# Design review: an antibody Fv against a 4Fe-4S binding protein

The target is a 4Fe-4S binding protein: MASAGFDKEFSLKRCEVFVNEEFCKGCGICVHFCPREAIVLSEDFNSKGVNVPVPAHMEKCTGCRLCELYCPDFAIAVQEVT

The starting Fv, with heavy and light chains each numbered sequentially: VH: QVQLQQSRAELARPGASVKMSCKASGYDFTGYNMQWVKQRPGQALEWIGYIMPSNGATKNNQKFKDKATLTADKSSSTAYMQLSSLTSDDSAVYYCARSRYGNWYWGQGTTLTVSS VL: DIVLTQSPAILSVTPGDSVSLSCRASQSINSKLHWYQQRSHESPRLLITYATSLKSGIPSRFSGNGSGTDFTLNINSVETEDFGMYFCQQSRSQPKTFGGGTKLEIK

Every structure and outcome here is computed rather than measured, so each effect on binding is at best a plausible estimate.

## Step 1. Heavy p.Tyr50Met

Heavy p.Tyr50Met, in CDR-H2, is predicted to destabilize the complex severely, and the starting design remains the reference. The tyrosine lies against target Asp44 and hydrogen-bonds to the backbone of target Phe45. Methionine has neither ring nor hydroxyl, which may explain why the variant cannot be placed reliably.

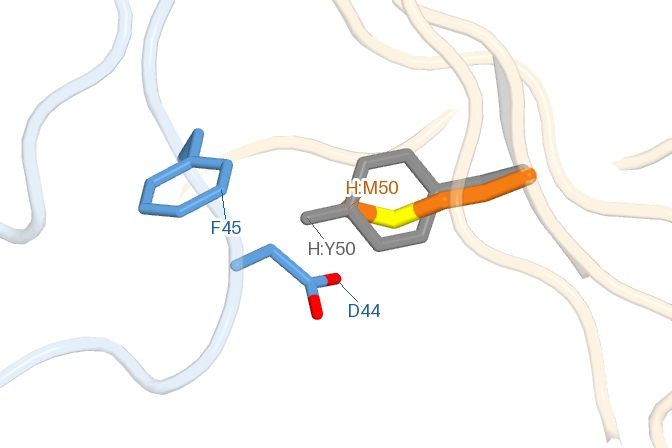
Heavy p.Tyr50Met is overlaid on the earlier pose beside target Asp44 and Phe45, with the old side chain gray, the new one orange and target residues blue. In every panel, a dashed line is a polar contact in that particular model; the discussion ignores those that don't recur across predictions.

## Step 2. Light p.Lys32Thr

Light p.Lys32Thr, in CDR-L1, leaves predicted binding about level and is not kept. Threonine still touches target Glu43 but loses lysine's salt bridge to it and the hydrogen bond to the target Leu41 backbone. Heavy Tyr101 gains contact with target Ser42. The lysine's polar bonds appear dispensable.

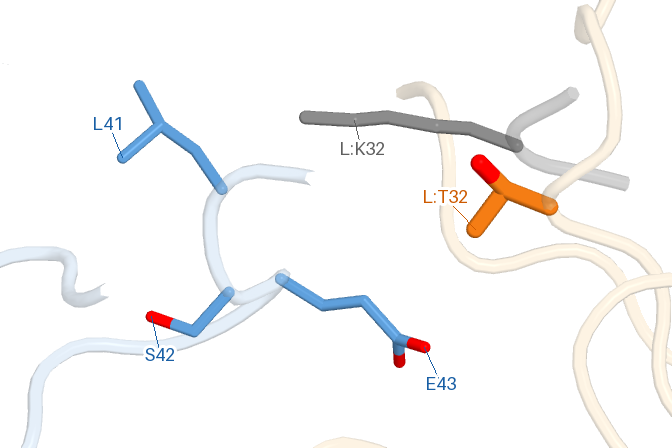
Light p.Lys32Thr is shown with target Leu41, Ser42 and Glu43.

## Step 3. Heavy p.Tyr50His

Heavy p.Tyr50His gives a far poorer predicted binder and is dropped. No dependable pose emerges. Histidine is aromatic and can form hydrogen bonds, but is probably too short to reproduce tyrosine's contacts with target Asp44 and Phe45.

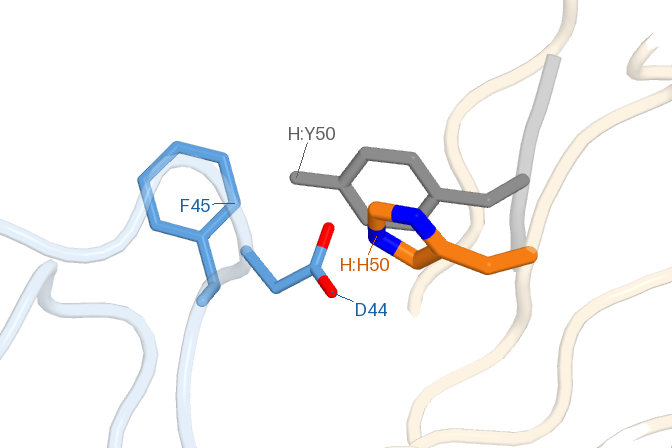
Heavy p.Tyr50His is shown with target Asp44 and Phe45.

## Step 4. Heavy p.Thr30Ala

Heavy p.Thr30Ala is predicted to be harmless but brings no gain, so the reference stands. Either residue at this CDR-H1 position only grazes target Ser47, suggesting that little depends on it.

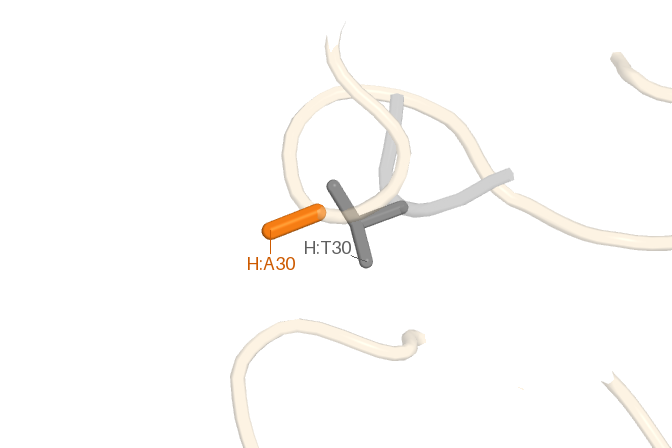
Heavy p.Thr30Ala is shown with no target residue near enough to draw.

## Step 5. Light p.Lys32Tyr

Light p.Lys32Tyr is predicted to boost binding and becomes the reference. Tyrosine gives up the salt bridge to target Glu43 but still rests against it, keeps the hydrogen bond to the target Leu41 backbone and reaches target Val40. Elsewhere, heavy Tyr101 meets target Ser42, and light Tyr50 meets target His57. Covering the nonpolar valine while retaining the backbone bond plausibly accounts for the gain.

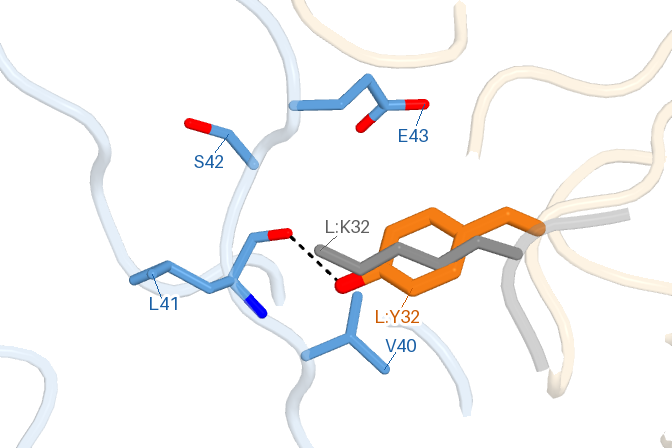
Light p.Lys32Tyr is shown with target Val40, Leu41, Ser42 and Glu43.

## Step 6. Heavy p.Met52Trp

Heavy p.Met52Trp, in CDR-H2, is inferior by the score and is not kept. Methionine leans on target Phe45, whereas tryptophan hydrogen-bonds to that residue's backbone and lies against target Asn46 and Ser47. Heavy Asn33 and Ser54 lose their bonds to the target backbone at Phe45 and Ser47, respectively, although heavy Asn55 picks up the latter. The bulky indole seems to displace useful neighbouring contacts.

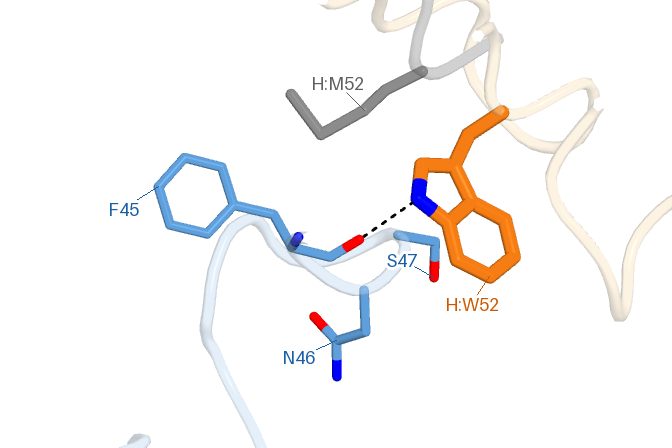
Heavy p.Met52Trp is shown with target Phe45, Asn46 and Ser47.

## Step 7. Light p.His34Tyr/p.Ser91Asp/p.Lys96Leu

Light p.His34Tyr/p.Ser91Asp/p.Lys96Leu is predicted to be very harmful and is discarded. In the reference, light His34 brushes target Glu43, light Ser91 touches and hydrogen-bonds to it, and light Lys96 forms a salt bridge with target Asp44. The variant has no reliable pose. Adding an acid and removing a base beside these carboxylates is probably unfavourable, but no single edit can be blamed.

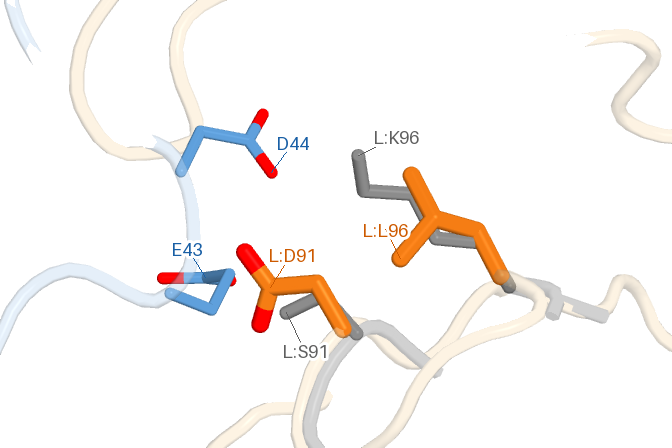
Light p.Ser91Asp/p.Lys96Leu is overlaid on the earlier pose beside target Glu43 and Asp44.

## Step 8. Heavy p.Tyr101Arg

Heavy p.Tyr101Arg, in CDR-H3, yields a better predicted binder and is carried forward. Tyrosine hydrogen-bonds to target Glu21 and contacts target Ser42, Asn46, Val52 and Val54. Arginine sits against target Glu21 and Val54 and forms a salt bridge with the glutamate. Charge pairing appears to be worth more here than the ring's broader packing.

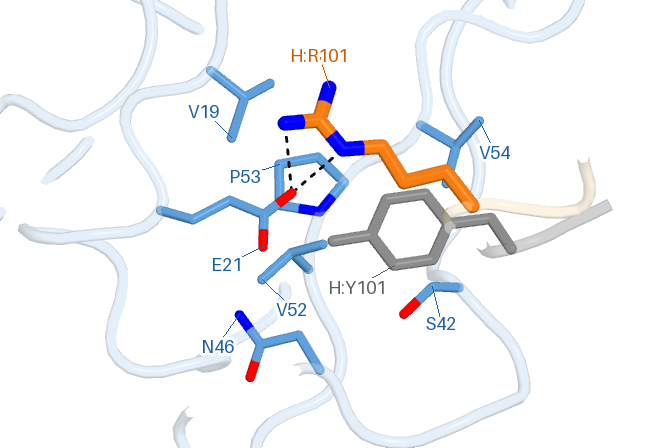
Heavy p.Tyr101Arg is shown with target residues including Glu21, Ser42, Asn46, Val52 and Val54.

## Step 9. Heavy p.Ser54Ala

Heavy p.Ser54Ala, in CDR-H2, is about equal by the score and is not adopted. Alanine stays against target Ser47 but loses serine's hydrogen bond to its backbone, so that bond probably contributes little.

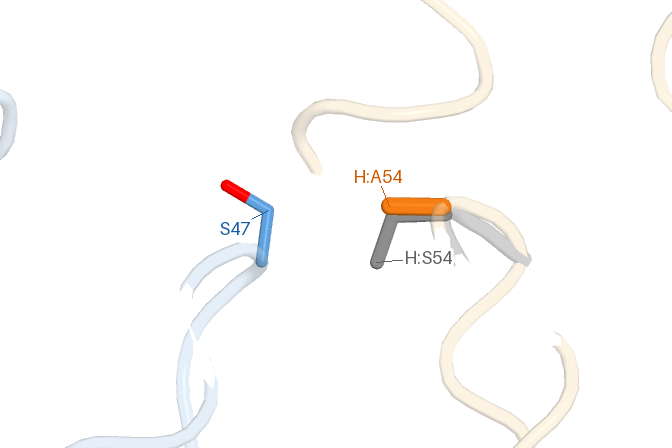
Heavy p.Ser54Ala is shown with target Ser47.

## Step 10. Heavy p.Tyr50Thr

Heavy p.Tyr50Thr is predicted to diminish binding, so tyrosine stays. The contacts with target Asp44 and Phe45 disappear, and threonine makes no lasting replacement. Light Tyr32, Tyr50 and Ser53 also lose their hold on target Val40, His57 and Ala56, respectively. Together with the methionine and histidine results, this suggests that heavy Tyr50 helps seat the whole Fv.

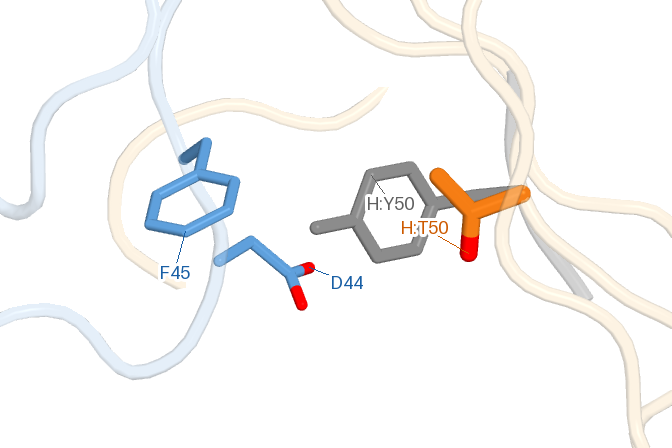
Heavy p.Tyr50Thr is shown with target Asp44 and Phe45.

## Step 11. Light p.Tyr32Glu

Light p.Tyr32Glu is far inferior by the score and is rejected. Tyrosine's packing with target Val40 and Glu43 and its bond to target Leu41 give way to glancing contact with target Val40, Val54 and Ala56. Light Tyr50 also loses its contacts with target Glu43 and a backbone hydrogen bond to target His57. Repulsion from target Glu43 likely compounds the loss of the ring.

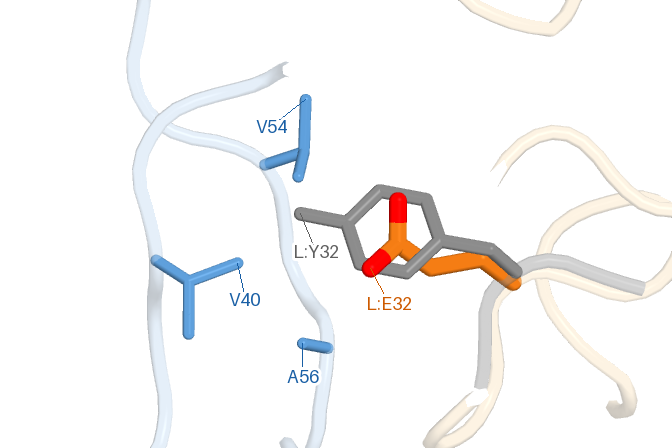
Light p.Tyr32Glu is shown with target Val40, Val54 and Ala56, with the old binder overlaid on the new pose.

## Step 12. Heavy p.Gly31Ser/p.Met52Ile and light p.Ser91Gly

Together, heavy p.Gly31Ser/p.Met52Ile and light p.Ser91Gly are predicted to stabilize the complex, and all enter the reference. Heavy position 31 only skims target Ser47 before and after, while heavy position 52 shifts its packing from target Phe45 to Ser47, which heavy Ser54 no longer presses against.

Around target Glu43, light positions 91 and 50 give up their hydrogen bonds and packing. Light His34 takes over both roles, and light Lys96 adds a salt bridge. Glycine may make room for this exchange, but the gain cannot be assigned to any one edit.

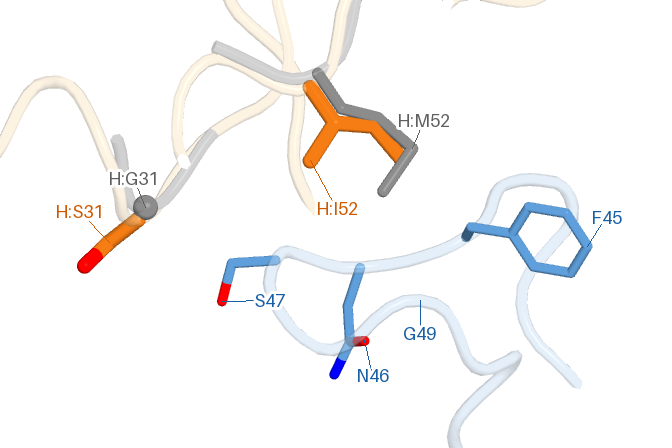
Heavy p.Gly31Ser/p.Met52Ile is shown with target Phe45, Asn46, Ser47 and Gly49.

## Step 13. Light p.Tyr32Leu

Light p.Tyr32Leu makes a poorer predicted binder and is not kept. Tyrosine now covers target Val40, Leu41 and Glu43 and bonds to the Leu41 backbone, while leucine scarcely reaches target Val40 and Glu43. Hydrophobicity alone seems unable to replace tyrosine's length and hydroxyl.

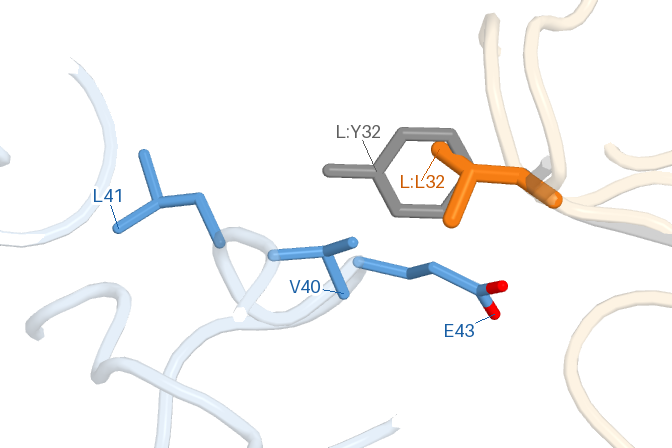
Light p.Tyr32Leu is shown with target Val40, Leu41 and Glu43.

## Step 14. Heavy p.Lys59Ile

With heavy p.Lys59Ile, in CDR-H2, predicted binding is essentially unchanged, and the reference stands. Both side chains rest on target Phe45, suggesting that lysine contributes through its hydrocarbon stem rather than its charge.

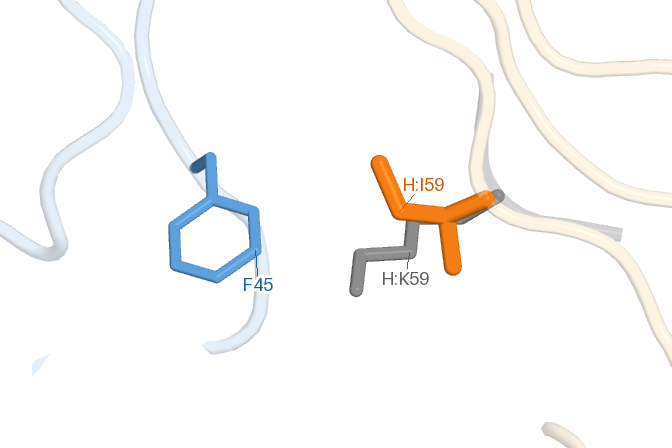
Heavy p.Lys59Ile is shown with target Phe45.

## Step 15. Light p.Thr52Asn

Light p.Thr52Asn, in CDR-L2, is predicted to be neutral and is left out. Asparagine turns faint contacts with target His57 and Glu59 into hydrogen bonds. These may merely replace bonds to water.

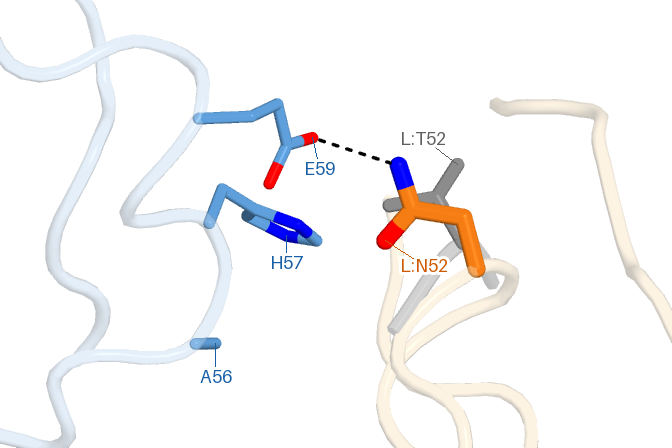
Light p.Thr52Asn is shown with target Ala56, His57 and Glu59.

## Step 16. Heavy p.Ser54Gly

Heavy p.Ser54Gly roughly ties with the reference by the score and is not kept. Glycine loses the bond to the target Ser47 backbone, but heavy Asn55 supplies one, and heavy Ile52 gains contact with target Phe45 and Asn46. As with alanine, the serine hydroxyl appears optional.

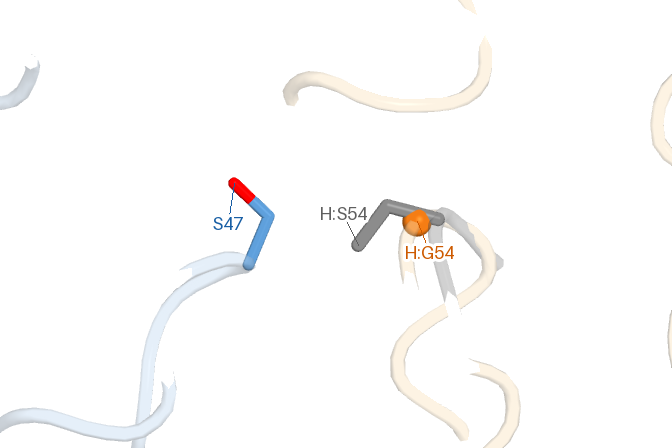
Heavy p.Ser54Gly is shown with target Ser47.

## Step 17. Light p.Ser31Thr

Light p.Ser31Thr, in CDR-L1, is predicted to be harmless without being helpful, so serine stays. Serine hardly meets target Val40 and His57, whereas threonine touches and hydrogen-bonds to the histidine. The contacts do not explain the lack of gain.

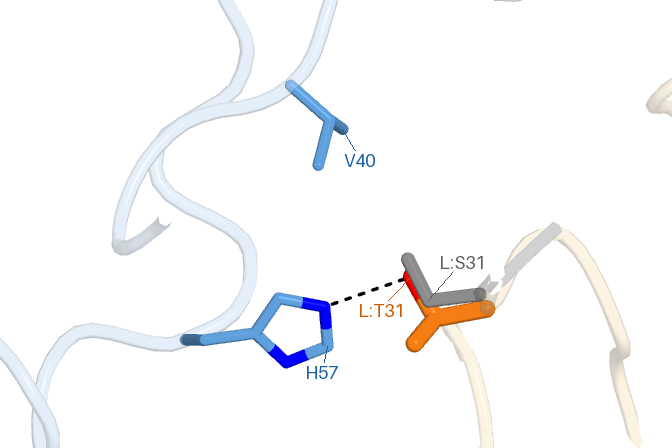
Light p.Ser31Thr is shown with target Val40 and His57.

## Step 18. Heavy p.Gln35Arg

Heavy p.Gln35Arg, in CDR-H1, is predicted to diminish binding sharply and is rejected. The hydrogen bond to target Asp44 becomes a salt bridge, but light Lys96 loses its bridge to target Glu43, and heavy Lys59 leaves target Phe45. The longer, charged side chain may crowd a site that light Lys96 already serves.

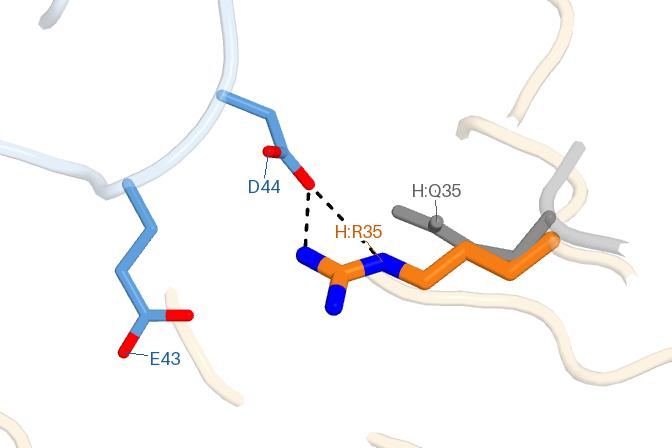
Heavy p.Gln35Arg is shown with target Glu43 and Asp44.

## The final design

The best design is the reference from step 12, a far better predicted binder than the start. It carries heavy p.Gly31Ser/p.Met52Ile/p.Tyr101Arg and light p.Lys32Tyr/p.Ser91Gly.

Its sequence: VH: QVQLQQSRAELARPGASVKMSCKASGYDFTSYNMQWVKQRPGQALEWIGYIIPSNGATKNNQKFKDKATLTADKSSSTAYMQLSSLTSDDSAVYYCARSRRGNWYWGQGTTLTVSS VL: DIVLTQSPAILSVTPGDSVSLSCRASQSINSYLHWYQQRSHESPRLLITYATSLKSGIPSRFSGNGSGTDFTLNINSVETEDFGMYFCQQGRSQPKTFGGGTKLEIK

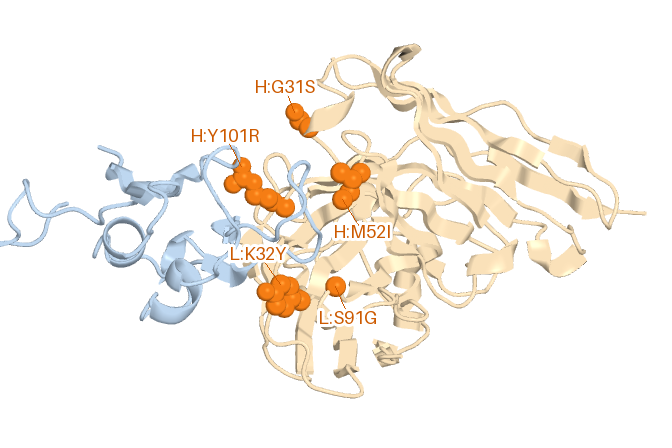
The final complex is shown with the target pale blue, the binder pale orange and side chains that differ from the start as orange spheres.

## What this target wants

The predictions favor tyrosine at heavy 50 and light 32, where a ring packs against the target and a hydrogen bond reaches its backbone, at Phe45 and Leu41 respectively. They also favor positive or polar partners for the target's acids: heavy Arg100 and Arg101 for Glu21, light His34 and Lys96 for Glu43, and heavy Gln35 and light Lys96 for Asp44. Light Tyr50 covers target Val40, Val54, Ala56 and His57, though no edit tests it.

Heavy 30, 54 and 59 and light 31 and 52 tolerate the edits tried, and extra hydrogen bonds near target His57 bring no predicted gain. The predictions argue against replacing heavy Tyr50 or light Tyr32, placing acids near target Glu43, and introducing tryptophan at heavy 52 or arginine at heavy 35, where new contacts come at the expense of existing ones.